Student: The target is a response regulator receiver protein, possibly just one domain of it.

Target sequence: MEKKLLNILAIGRNAEIMQVMQRLINVPGKWTGTAVLTNEEAIATARKASFDLALLCAGINTEEENILKEALQQIDPAIIVIRHYGGGSGLLENEILAALAPQKA

Starting minibinder: GPLPEAGHTEDELREAAEAFLASLRREPPRGESLEAAARRFFDAFGYDPRLAGNPEYQRLHREQLRRFRELVEELQ

Modelled complex:
């Protein structure tokens, strides 16, 4: 049986919150994730690796969200970009599962 | 009833409190009270403003903010 790890890019602004996010998006056998603190880092990271999902975390306003979506989708049109509001463990997993429900492989 | 998907576990709240204290050590607040800084941090950690109109969510958030503040005090 093939293992498919979901590759997650999480983008935020607070270093300590994003260290928590880094832990939460790295679940052995399930999710492999990279957390970054700037739009520049996000774009550079997305050019170097393939991501299934990008999470726009706290501190990213609507204008920045639009810029990031456009840039990330230019790099990989299949990437799914969602906003993450942070929450309990169930909220994060529910956000991810909902985003993937209509996905095309 | 409560919104389980929106709630934080006790371990998650403790992790948030540890992260807040670490953030303060890296960047002490300027002109902001500790109480205000804690609220702002907790909201950035896990508040969904799309649910602000849901009374169950508001109650849950207040309860968890209270627990978060208790944990911050315990860890200081």
């Amino acid at each position: 049986m093939e293992k498919k790890l979901l590759n997650i890019l999480a983008i935020g602004r607070n270093a300590e919150i994003m260290q928590v996010m880094q832990r939460l998006i790295n679940v052995p056998g399930k999710w492999t994730g990279t957390a970054v603190l700037t739009n520049e880092e996000a774009i550079a990271t997305a050019r170097k690796a393939s991501f299934d999902l990008a999470l726009l975390c706290a501190g990213i306003n609507t204008e920045e969200e639009n810029i990031l979506k456009e840039a990330l989708q230019q790099i990989d049109p299949a990437i799914i970009v969602i906003r993450h509001y942070g929450g309990g463990s169930g909220l994060l997993e529910n956000e991810i599962l909902a985003a993937l429900a209509p996905q095309k492989a | 009833g409560p919104l389980p998907e929106a709630g934080h576990t006790e371990d998650e709240l403790r992790e948030a409190a540890e992260a807040f204290l670490a953030s303060l050590r890296r960047e002490p607040p300027r002109g902001e009270s500790l109480e205000a800084a804690a609220r702002r941090f907790f909201d950035a950690f896990g508040y969904d403003p799309r649910l602000a109109g849901n009374p169950e969510y508001q109650r849950l958030h207040r309860e968890q903010l209270r627990r978060f503040r208790e944990l911050v005090e315990e860890l200081q």

All structures and outcomes here are computed predictions, untested by experiment.

Round 1 mutates the binder's G to H at position 46 and P to W at position 49. What happens?

Tutor: Both sit in a loop, where G46 grazes the target's Y85, G86 and G87, and P49 rests against Y85. The pair gives a predicted loss against the starting design, our reference. H46 makes a backbone hydrogen bond with target G87, but W49 hardly reaches Y85. Either mutation could be responsible.

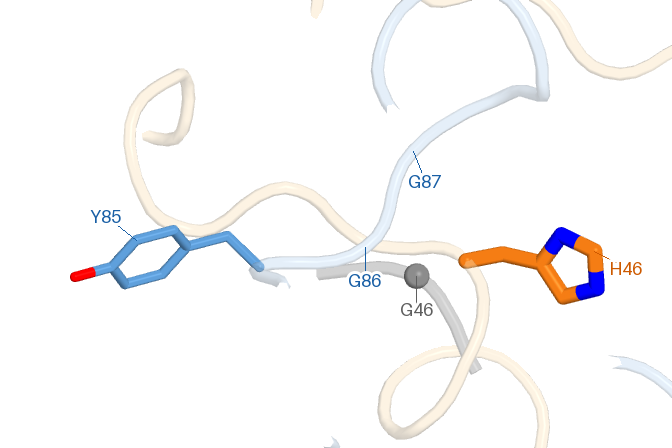
G to H at position 46 near target Y85, G86 and G87, with the old side chain gray, the new orange and target residues blue. Dashes in these pictures mark polar contacts in a single prediction; the description keeps to bonds found in a majority of the models.

Student: Round 2 changes that same glycine alone, G to V at position 46.

Tutor: Predicted binding drops sharply, and no reliable complex emerges. Glycine may be needed to fit so close to the target's loop, or to adopt a backbone shape that other residues resist.

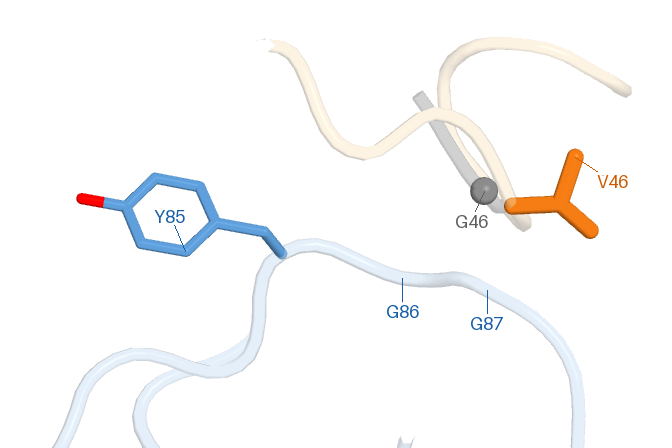
G to V at position 46, with target Y85, G86 and G87.

Student: What about round 3, A to L at position 19 and P to E at position 49?

Tutor: A19, in the binder's first helix, lies against target E16, and P49 against target Y85. The predicted loss is large. With no trustworthy pose, the contacts cannot say why.

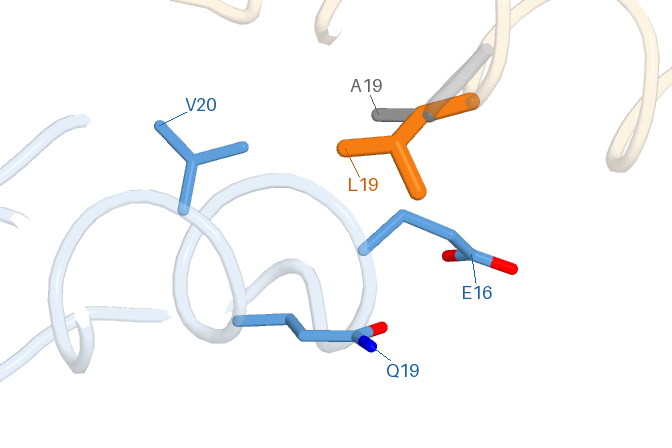
A to L at position 19, with target E16, Q19 and V20.

Student: Round 4 pairs E to A at position 12 with A to M at position 44.

Tutor: E12, in the first helix, touches target G88 and S89 and hydrogen-bonds to S89, including its backbone. A44, in the second helix, brushes target I17 and A58. Together the mutations are predicted to diminish binding. M44 reaches target N14 and I17, but A12 loses the hydrogen bonds, which may outweigh the added packing.

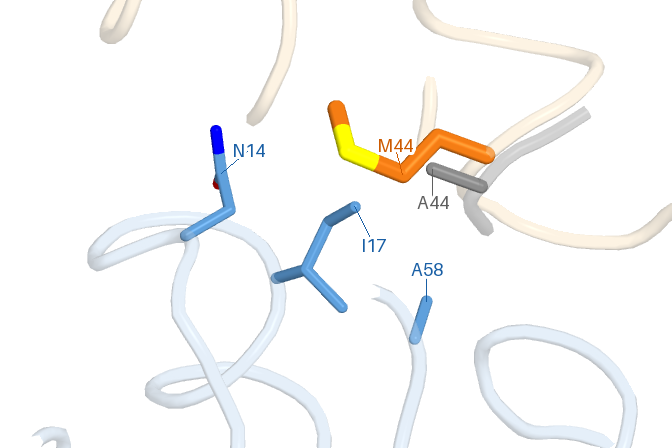
A to M at position 44, with target N14, I17 and A58.

Student: And A to Y at position 44 by itself, in round 5?

Tutor: Replacing that lightly touching alanine brings a predicted loss. Y44 contacts target N14, I17, A58 and G59 and hydrogen-bonds to the backbones of N14 and A58, while binder H8 loses its bond to target G88. Perhaps the bulky ring shifts the binder, so extra local contact need not help.

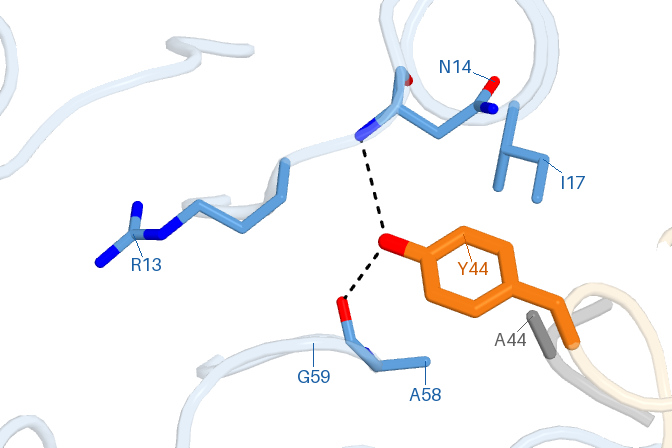
A to Y at position 44, with target R13, N14, I17, A58 and G59.

Student: Round 6 brings G to F at position 7 and H to W at position 8.

Tutor: In the binder's opening loop, G7 skims target G88, while H8 lies on G87 and hydrogen-bonds to the G88 backbone. This is a predicted gain, and both mutations enter the reference. F7 packs against target L91 and makes backbone hydrogen bonds with S89 and G90, while W8 covers G87 and G88. Binder E5 loses its backbone bond to L91. Glycines leave the target's backbone exposed, which plausibly suits flat rings, though neither mutation can be credited alone.

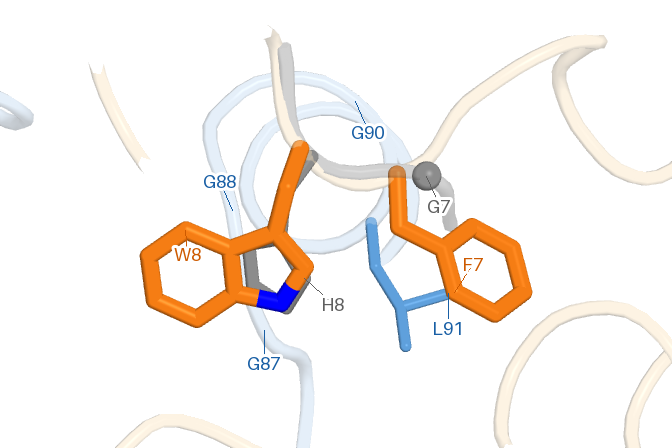
G to F at position 7 and H to W at position 8, with target G87, G88, G90 and L91 and the old binder overlaid on the new pose.

Student: How does E to S at position 12 fare in round 7?

Tutor: E12 now leans on target L24 and keeps its hydrogen bonds to S89. The mutation is predicted to diminish binding greatly, leaving no dependable pose. Serine can hydrogen-bond too, but probably lacks glutamate's reach.

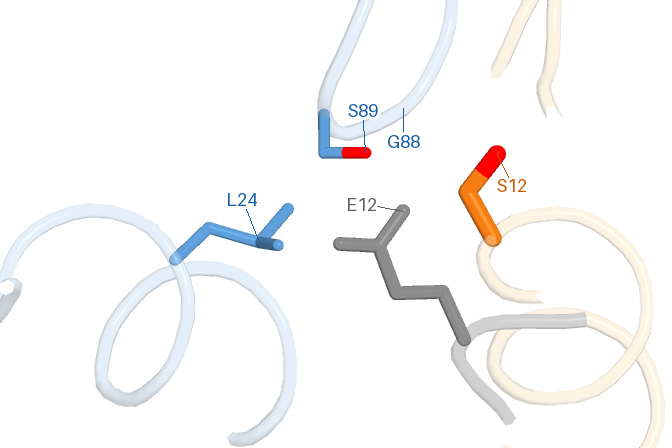
E to S at position 12, with target L24, G88 and S89.

Student: Round 8 is A to L at position 44.

Tutor: The alanine still only brushes target I17 and A58. Leucine is predicted to boost binding and joins the reference. It packs against both residues, apparently filling a hydrophobic gap without tyrosine's bulk or methionine's longer reach.

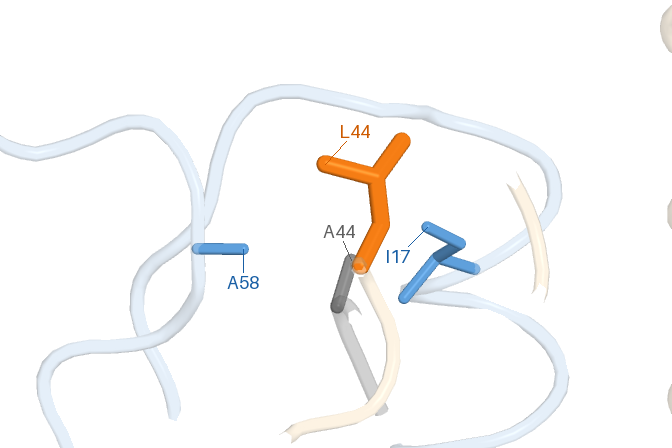
A to L at position 44, with target I17 and A58.

Student: What does E to D at position 5 do in round 9?

Tutor: E5, in the opening loop, has no consistent target contact in this reference. The result is a predicted loss. D5 has none either, so the contacts offer no explanation.

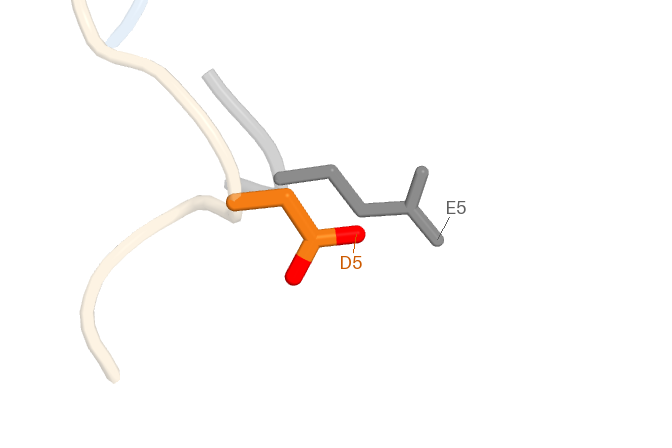
E to D at position 5, with no target residue close enough to draw.

Student: Round 10 changes F to K at position 41.

Tutor: F41, in the second helix, sits against target I17. Binding is predicted to diminish. K41 only grazes target N14, and binder F45 loses target V20, while binder Y47 and R50 lose their contacts with target Y85. A charged side chain likely makes a poor partner for isoleucine.

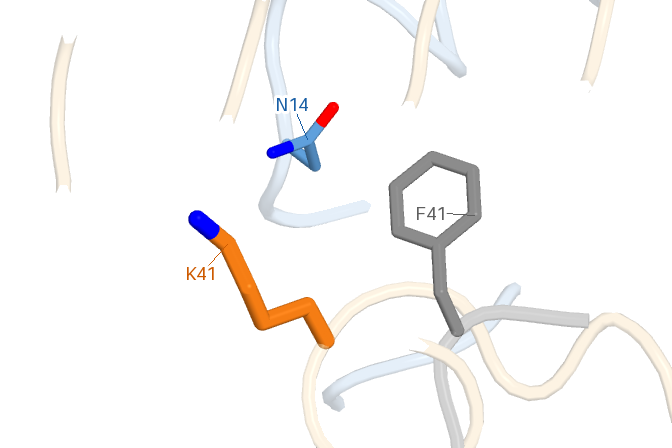
F to K at position 41, with target N14 and the old binder overlaid on the new pose.

Student: Round 11 combines A to L at position 19 and G to A at position 46.

Tutor: A19 touches target E16, and G46 skirts the target's Y85 to G87 stretch. A large predicted loss follows. L19 adds contact with target V20 and A46 makes a backbone bond to G87, but binder P4 and F7 give up contacts around target G90 and L91. Both positions may need to stay small, although this pair cannot separate them.

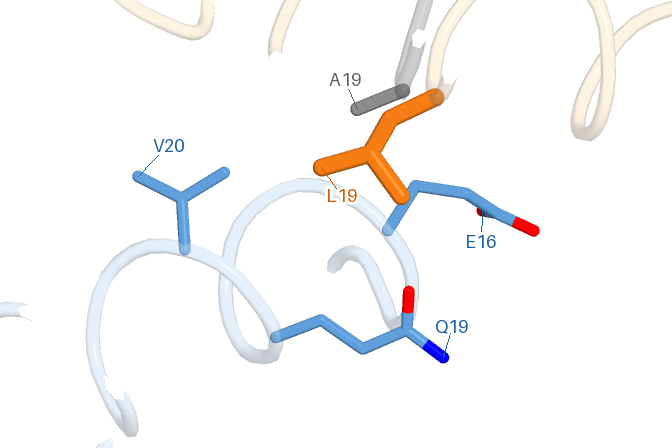
A to L at position 19, with target E16, Q19 and V20.

Student: In round 12, what about A to S at position 16 and Y to V at position 57?

Tutor: A16, in the first helix, is just within reach of target V20, as Y57, in the third, is of target L91. They yield a predicted loss. S16 still skims V20, V57 has no lasting contact, and binder F7 comes off L91. The tyrosine might help support that region, but the serine could also be at fault.

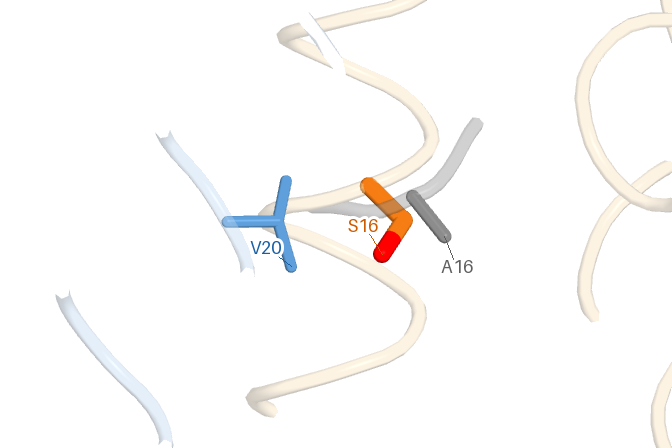
A to S at position 16, with target V20.

Student: Round 13 is R to A at position 30.

Tutor: This loop arginine has no stable contact with the target. Its removal is predicted to diminish binding. Alanine makes no contact either, and binder Y47 loses its backbone bond to target Y85, so any effect seems indirect.

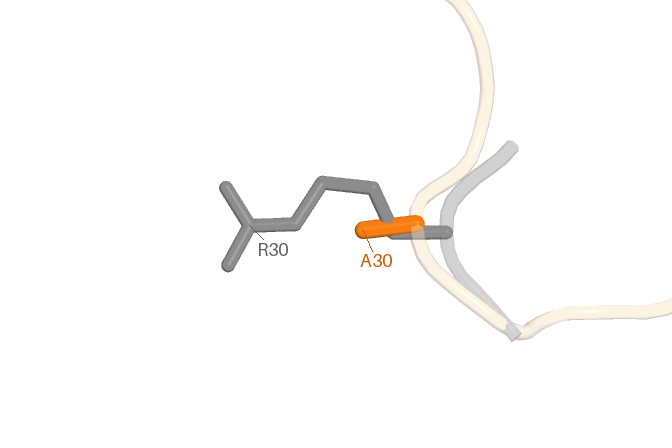
R to A at position 30, with no target residue near enough to draw.

Student: And F to W at position 41, in round 14?

Tutor: Exchanging the ring that rests on target I17 produces a predicted loss. W41 still meets I17, and binder R50 gains a salt bridge with target E95, but the bond from binder Y47 to target Y85 disappears. As that also happens with lysine, phenylalanine may be the size and shape that keeps the nearby loop seated.

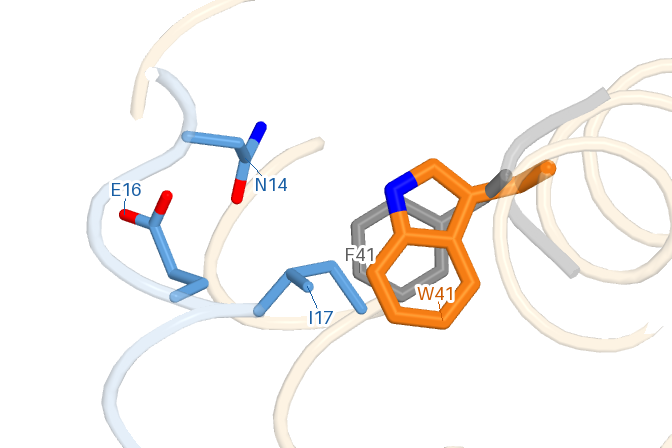
F to W at position 41, with target N14, E16 and I17.

Student: Round 15 has E to L at position 12 and S to P at position 23.

Tutor: E12 holds target S89 and touches L24, while S23, further along the helix, lies against target E16. The predicted loss is severe, with no credible complex. Leucine's side chain cannot hydrogen-bond and proline tends to break helices, so either could explain it.

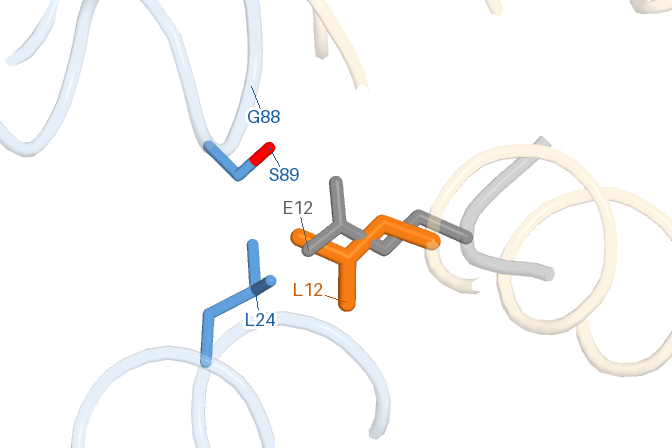
E to L at position 12, with target L24, G88 and S89.

Student: What comes of F to L at position 45 in round 16?

Tutor: F45, in the second helix, contacts target I17 and V20, and its backbone hydrogen-bonds to H84. Here there is a predicted gain, and the reference takes the leucine. L45 keeps I17 and V20, though not the H84 bond. Binder W8 now also reaches target V20 and L24, and binder F41 reaches E16. The smaller side chain may let its neighbours settle closer.

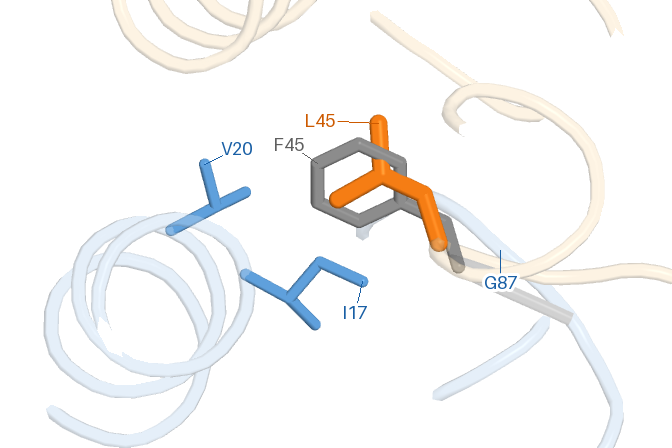
F to L at position 45, with target I17, V20 and G87.

Student: Round 17 tries R to A at position 30 on this reference.

Tutor: R30 still has no regular target contact. Predicted binding is essentially unchanged, and the reference keeps arginine. Alanine again makes no lasting contact, so the earlier loss may depend on context or reflect uncertainty in the predictions.

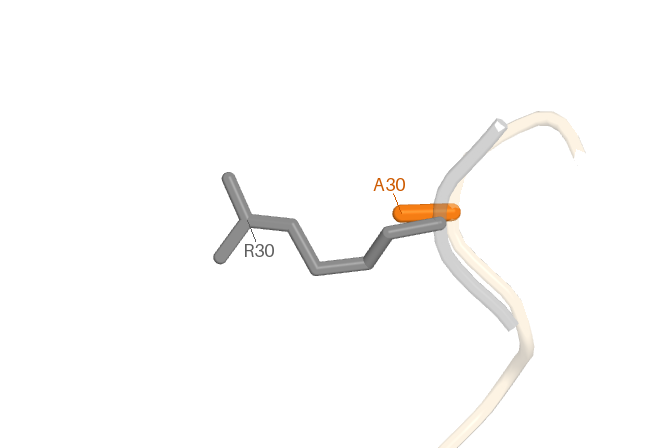
R to A at position 30, with no target residue in drawing range.

Student: Which design is best overall?

Tutor: The round 16 design, carrying F7, W8, L44 and L45. It has a confidently modelled interface and a large predicted gain over the start.

Final sequence: GPLPEAFWTEDELREAAEAFLASLRREPPRGESLEAAARRFFDLLGYDPRLAGNPEYQRLHREQLRRFRELVEELQ

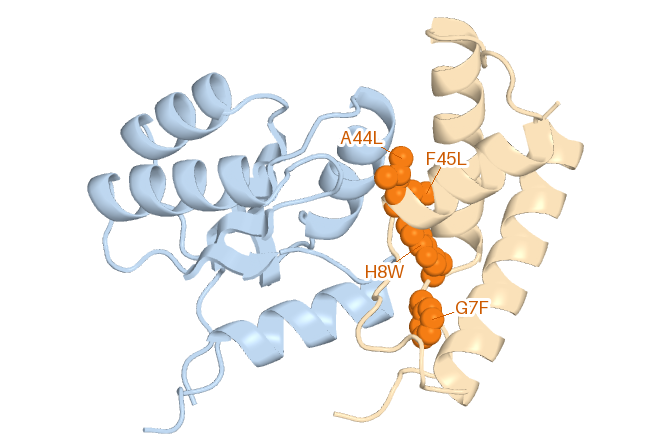
The whole final complex, with the target pale blue, the binder pale orange and side chains that differ from the start as orange spheres.

Student: So what does this target want from a binder?

Tutor: The predictions favor well-fitted hydrophobic side chains over the target's I17, V20 and A58: phenylalanine at binder position 41 and leucines at 44 and 45. They also favor the aromatic pair F7 and W8 along the target's G87 to L91 stretch, and glutamate at 12 to hydrogen-bond with target S89.

Around that core, the model keeps salt bridges from binder E15 to target R23 and binder R26 to target E16, and binder Y47 to R50 against target Y85, though none is tested in isolation.

The predictions argue against replacing the binder's E12 or G46, and against tyrosine at 44 or lysine or tryptophan at 41. Leucine at 19, proline at 23 and replacements for P49 also look unfavorable, but appear only in paired mutations.